The target is a STAS domain-containing protein from Cellulosimicrobium.

Target sequence: MAHESTPAAHPTDPLHGGLHATADTWELWGEVDYAVVQAAKHRVGTTGGPLHIDASRVTFLDSAGIGLLLIAAGAPAPPTILGCSDYVRDALALAGATDLFLWSTAP

Starting nanobody, numbered sequentially along the chain: QLQLVESGGGLVQAGGSLRLSCTASGSGIIMGWFRQGPGKEREFVASIVLEFGIKYYVDSVKGRFTISRDNAKNTLYLQMNSLKSEDTAVYYCAANDGYTIRNARHWGKGTRVTVSS

Computed backbone of the complex, before any changes:
Amino acid sequence: MAHESTPAAHPTDPLHGGLHATADTWELWGEVDYAVVQAAKHRVGTTGGPLHIDASRVTFLDSAGIGLLLIAAGAPAPPTILGCSDYVRDALALAGATDLFLWSTAP
Amino acid sequence: QLQLVESGGGLVQAGGSLRLSCTASGSGIIMGWFRQGPGKEREFVASIVLEFGIKYYVDSVKGRFTISRDNAKNTLYLQMNSLKSEDTAVYYCAANDGYTIRNARHWGKGTRVTVSS
């Protein structure tokens, strides 16, 4: 039986960011890269896509992190991004994706 | 060009089950099912984001329909249980190279499902 969490107890292999998924919200923080996306993949697959995405504490997105946000847009209605840095907004704009989301400053 | 071919439609009694299949000539990022009942607009039924397995359903089918994918066969399924007369429709498979099913670019020709009382 697969366990719920990724073991990250080693001091030399910490995740620099994360994703927490509830029934209707993804909370993201730090550097959202391939390692973060893979560690969260199982959880997001079982909870479904979000209505809300809190990206206010994200400091970096690579192509995997951008891909994760684009995957959340697969719902029949666009999810709402609740707060994010200009960096996150600029990264999605470079990917041509700002119109796939609703945008709010109120987490 | 991504091609989608639906099968598995037919006549079924209310309360019964059917499994629809959609064979794809390639892969998209998201695939899904829509349906169009007599005199109605085409409506969303279910979708799956292929890499993550994230699934979406319209409320009227939650708990009765299950979308799934066999990656080895490039085949999308819709298991339809506890069928009701309002489920009567032509069912269409859809796929998109982008990340949302809302503007899907690829469609099958449809398979008819008739639910009789």

All structures, and all judgements of what a change did to binding, were computed rather than measured.

## Step 1: F52Y and Y99F

With F52Y and Y99F, predicted binding held steady versus the starting design, which remained the incumbent. The binder's F52 had rested against target V37, K41 and I71; tyrosine kept the last two and exchanged V37 for V44. At binder position 99, phenylalanine still met target L70 and added a backbone-to-backbone hydrogen bond with G74. Both positions kept an aromatic ring, which probably explains the tolerance.

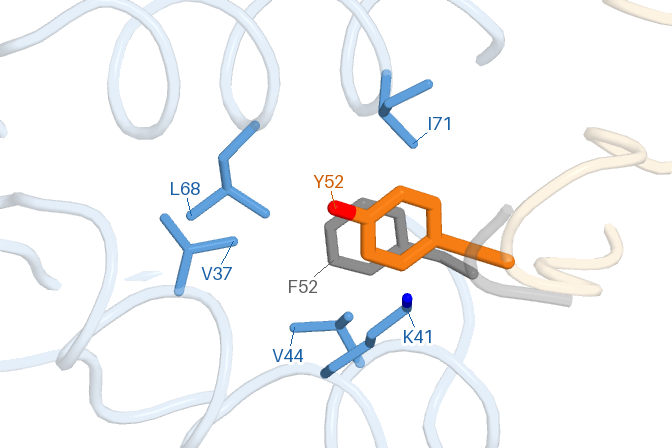
F52Y, with the old side chain in gray, the new one in orange, and target V37, K41, V44, L68 and I71 in blue. The close-ups each come from a single predicted structure, whose polar contacts are dashed; a bond that most other predictions lack is treated as absent in the text.

## Step 2: F52L

The computed verdict on F52L was an equivalent binder, and the change was not kept. Leucine retained target K41 and I71 but no longer reached V37, and the binder's R102 lost its hydrogen bond to the target's A73 backbone. A smaller hydrophobic side chain apparently sufficed here.

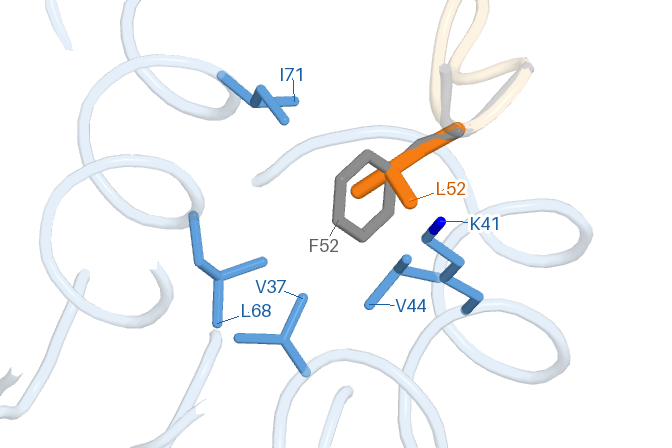
F52L beside target V37, K41 and I71.

## Step 3: Y56H

In the Y56H variant, the modelled association with the target was weaker than in the incumbent. The binder's Y56 had lain against target G49, G74 and A75 and hydrogen-bonded to the A72 backbone. Histidine is shorter and may have been unable to do both jobs, though the variant could not be placed reliably enough to tell. Tyrosine stayed.

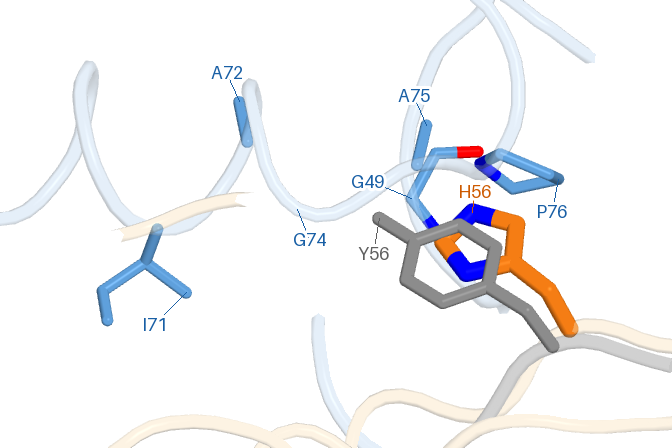
Y56H among target G49, A72, G74 and A75.

## Step 4: V49M

Carrying V49M, the nanobody was predicted to bind like the incumbent. Methionine leaned on target I71 just as valine had, finding no new partner for its extra length, while the binder's Y56 lost its hydrogen bond to target A72. Valine was retained.

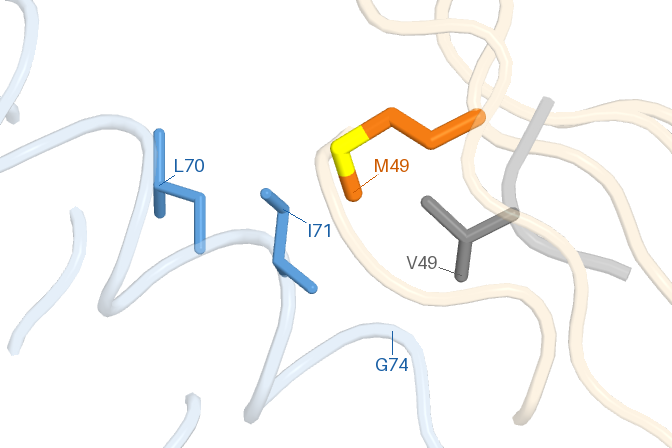
V49M near target L70, I71 and G74.

## Step 5: I101S

Against the incumbent, I101S was predicted to make a far poorer binder, and it was dropped. The binder's I101 had only grazed target G74, and the serine variant gave no trustworthy pose, so the contacts do not explain the loss. Possibly the isoleucine supports its own loop, CDR3, whose neighbouring residues engage the target.

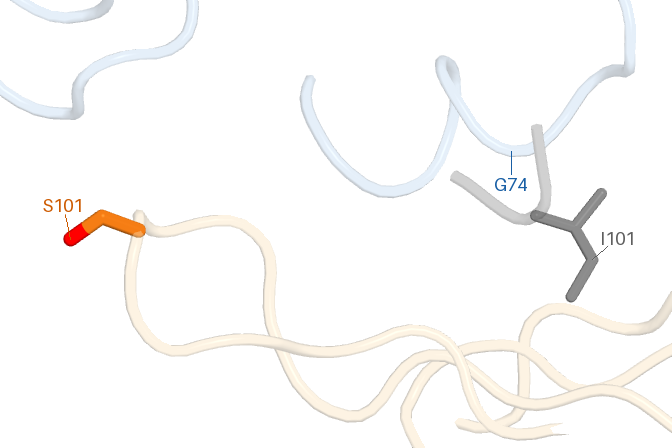
I101S laid onto the earlier design's pose, next to target G74.

## Step 6: I54V

With I54V, predicted binding improved, and this variant became the incumbent. Valine, one carbon smaller, preserved the contacts with V44 and I71 on the target's helices. Elsewhere, binder E51 came against target I71 and binder K55 made a main-chain hydrogen bond with target G49, although binder R102 lost its bond to the target's A73 backbone. The smaller side chain may have let this part of CDR2 settle more comfortably.

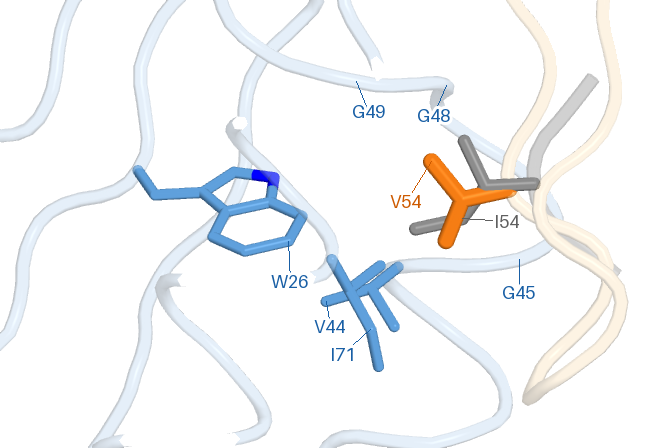
I54V with target V44, G45, G48, G49 and I71.

## Step 7: D97E and R105K

The variant with D97E and R105K came out as an equivalent binder in the prediction, and neither change was adopted. Neither binder position had a persistent contact with the target before or after, and both swaps conserved charge, so there was presumably little for the interface to notice.

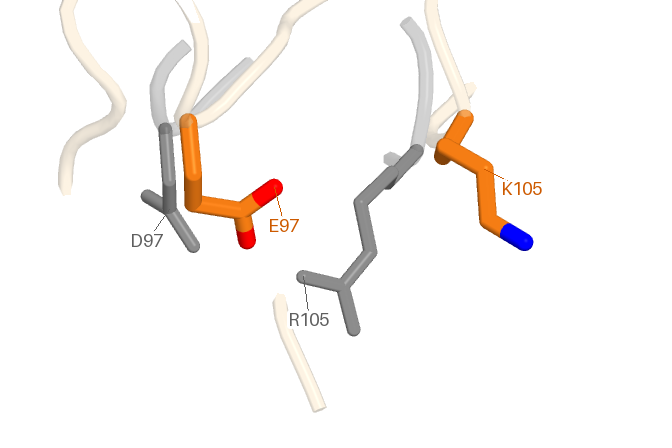
D97E and R105K, with no target residue near enough to draw.

## Step 8: I30T and T100I

In the variant with I30T and T100I, modelled binding was far stronger, making it the new incumbent. The binder's T100 had by now been only brushing target A73 and L100, whereas isoleucine packed against both, a sensible match for two nonpolar helix residues. Threonine at binder position 30 gave up the contact with target G74.

Farther off, binder E51 moved from target I71 to K41, forming a salt bridge, and binder Y99 reached target G67. Binder F52 lost a contact with target V44, and binder K55 its bond to target G49. The new hydrophobic packing is an attractive explanation, but this step alone could not divide the credit between the changes.

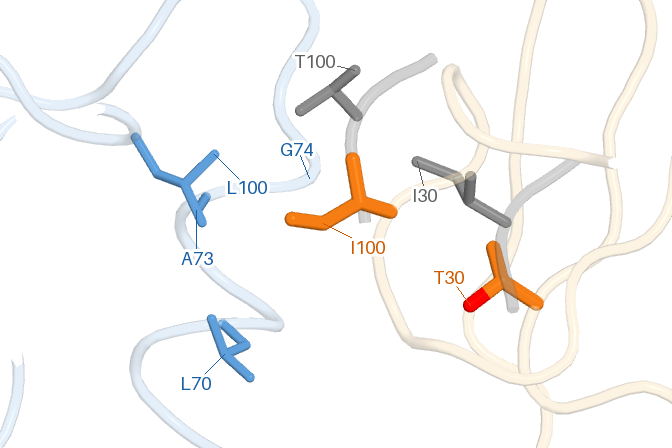
T100I and I30T with target L70, A73, G74 and L100.

## Step 9: T30I and I100V

Carrying T30I and I100V, the nanobody was expected to bind far worse than the incumbent, and the pair was discarded. Binder I30 recovered target G74, but V100 held only target L100, letting go of A73. The salt bridge to target K41 and the contact with target G67 also disappeared. New contacts from binder F52 to target V44, and from binder R102 to target P76 and P78, evidently did not compensate.

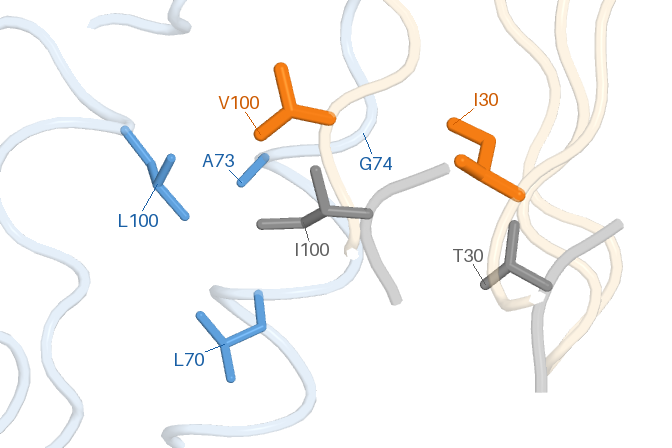
I100V and T30I near target L70, A73, G74 and L100.

## Step 10: V54Q

Against the incumbent, V54Q was predicted to leave a much poorer binder. Glutamine still touched target V44 and I71 and even added a hydrogen bond to the T47 backbone, so the contacts alone do not account for this. Pushing a longer, polar side chain against hydrophobic residues may have cost more than one bond could repay. Valine stayed.

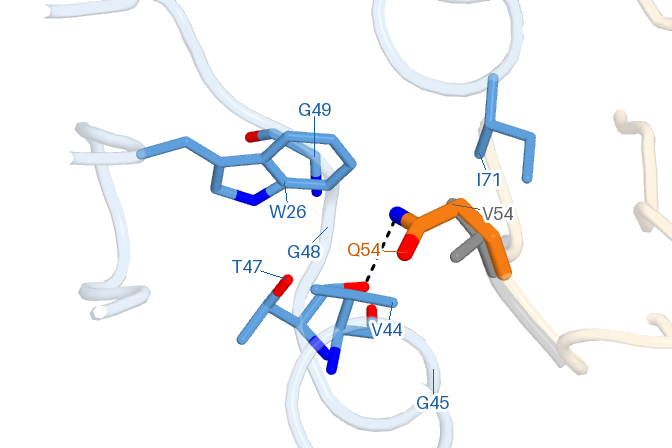
V54Q beside target V44, T47 and I71.

## Step 11: L50F and G53D

With L50F and G53D, computed binding deteriorated sharply, and the incumbent stood. Binder position 50 made no lasting target contact in either form, and position 53 continued to skim target G45. The differences lay elsewhere: binder E51 left its salt bridge with target K41 for I71, binder Y99 lost target G67, and binder V54 gained target G48. Either added bulk or the loss of a flexible glycine could have reshaped CDR2.

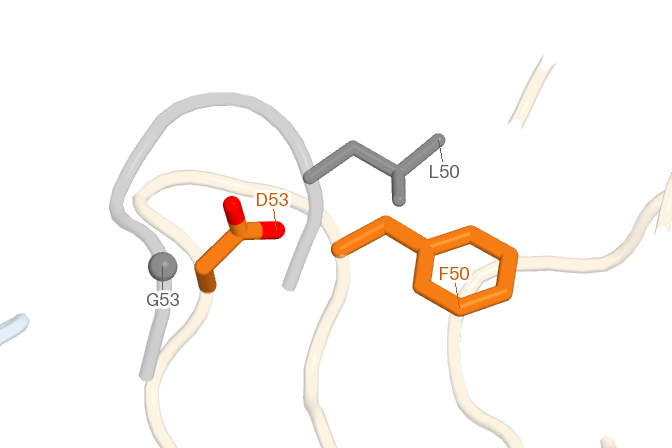
G53D and L50F, with no target residue close enough to appear.

## Step 12: R105K

For R105K alone, the predicted verdict was an equivalent binder, so arginine remained. Neither side chain engaged the target steadily. Together with step 7, this suggests that either positive residue serves at this binder position.

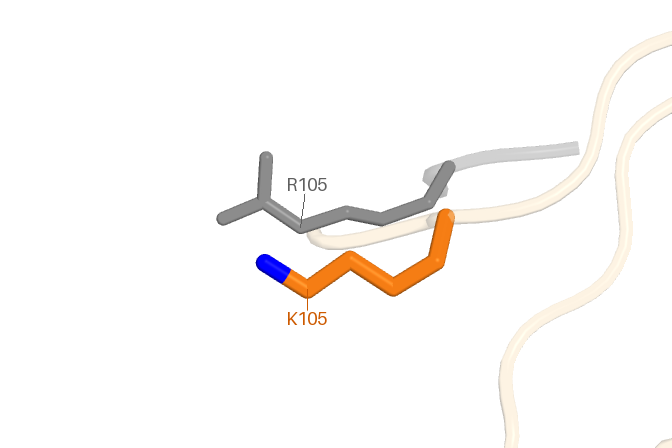
R105K, with no target residue within drawing range.

## Step 13: I100V

In the I100V variant, the predicted grip on the target was weaker than the incumbent's, and isoleucine was kept. Where it had packed against target A73 and L100, valine made only glancing contact with L70, A73 and G74, probably for want of reach. The loss was smaller than in step 9, which suggests that T30I did additional harm there, at least alongside valine.

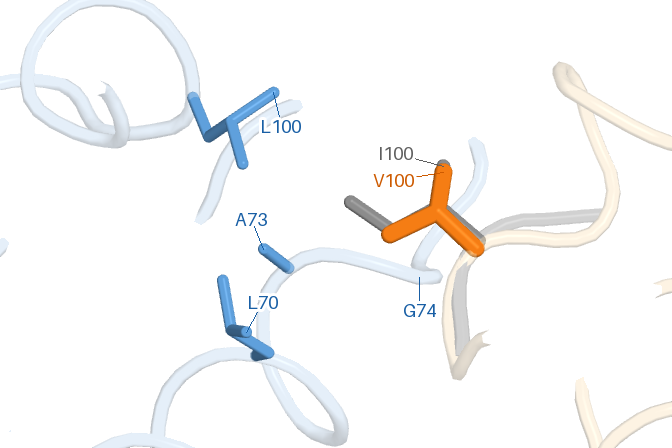
I100V facing target L70, A73, G74 and L100.

## Step 14: F52E and R102L

Carrying F52E and R102L, the nanobody was modelled as binding far worse than the incumbent, and both were rejected. Binder F52 had covered target V37, K41 and I71, while binder R102 hydrogen-bonded to the target backbone at A73 and A75. No dependable pose emerged for the variant. Glutamate would put a charge on a largely nonpolar patch, and a leucine side chain cannot donate hydrogen bonds, so either change could be responsible.

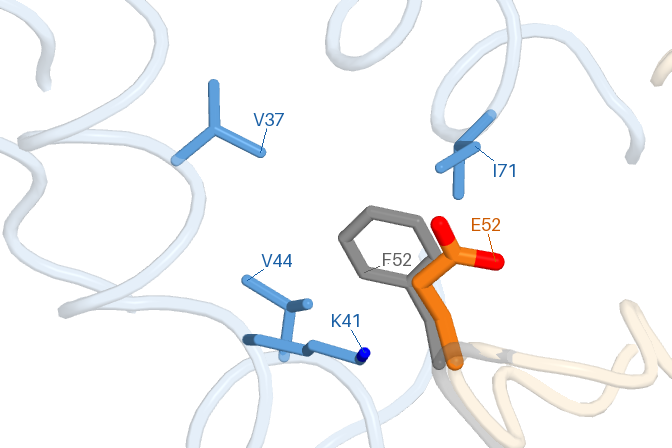
F52E with target V37, K41, V44 and I71.

## Step 15: V54F and I100Y

Against the incumbent, V54F with I100Y was predicted to give a far poorer binder and was not carried forward. Binder V54 had fitted against target V44 and I71, and binder I100 against target A73 and L100. Where the aromatic replacements would sit was uncertain. Crowding at one or both sites is plausible, but neither change was tried alone.

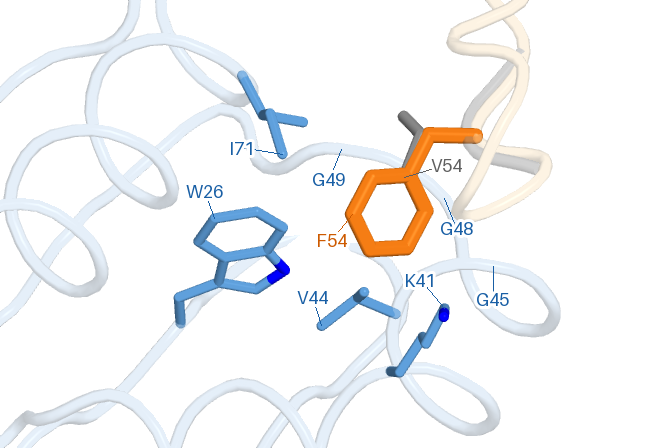
V54F laid onto the earlier design's pose, near target V44, G45, G49 and I71.

## Step 16: F52H and G53L

With F52H and G53L, predicted binding fell far below that of the incumbent, which stayed. Histidine kept target K41 and I71 but lost V37, leucine only skimmed target G45 as glycine had, and binder Y99 lost target G67. Since F52L had shed V37 without penalty, histidine's polarity or the replacement of glycine seems a likelier cause.

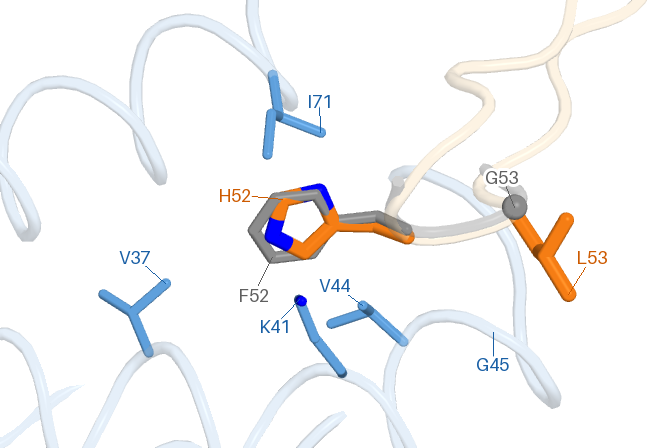
F52H and G53L beside target V37, K41, G45 and I71.

## The resulting design

The best design was that of step 8, carrying I30T, I54V and T100I. It was predicted to bind far better than the start, with a confidently modelled interface.

Final sequence: QLQLVESGGGLVQAGGSLRLSCTASGSGITMGWFRQGPGKEREFVASIVLEFGVKYYVDSVKGRFTISRDNAKNTLYLQMNSLKSEDTAVYYCAANDGYIIRNARHWGKGTRVTVSS

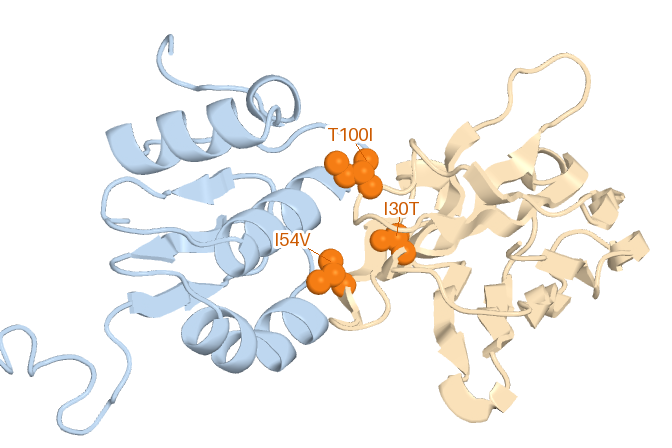
The whole final complex, with the target in pale blue, the binder in pale orange and the side chains that differ from the start as orange spheres.

## What this target wants

The predictions favor closely sized hydrophobic side chains against the target's helices. Binder positions 49, 52 and 54 gather around target I71. Position 49 accepted valine or methionine, and 52 accepted phenylalanine, leucine or, in a paired change, tyrosine. Position 54 did best with compact valine, whereas 100 preferred the longer isoleucine against target A73 and L100, accompanied by threonine at binder position 30.

Around this core, the models favor tyrosine at binder position 56, bonding to the target backbone at I71 and A72, and an aromatic ring at 99 against target L70. The best design also had binder F44 on target P76, binder E51 paired with target K41, and binder R102 bonding to the target backbone at A73 and A75.

The predictions argue against glutamine at binder position 54, histidine at 56, valine at 100 and serine at 101, little though I101 touches the target. Charged or strongly polar residues at 52, aromatics at 50, 54 or 100, and replacement of G53 or R102 also look risky, but that evidence came only from paired changes.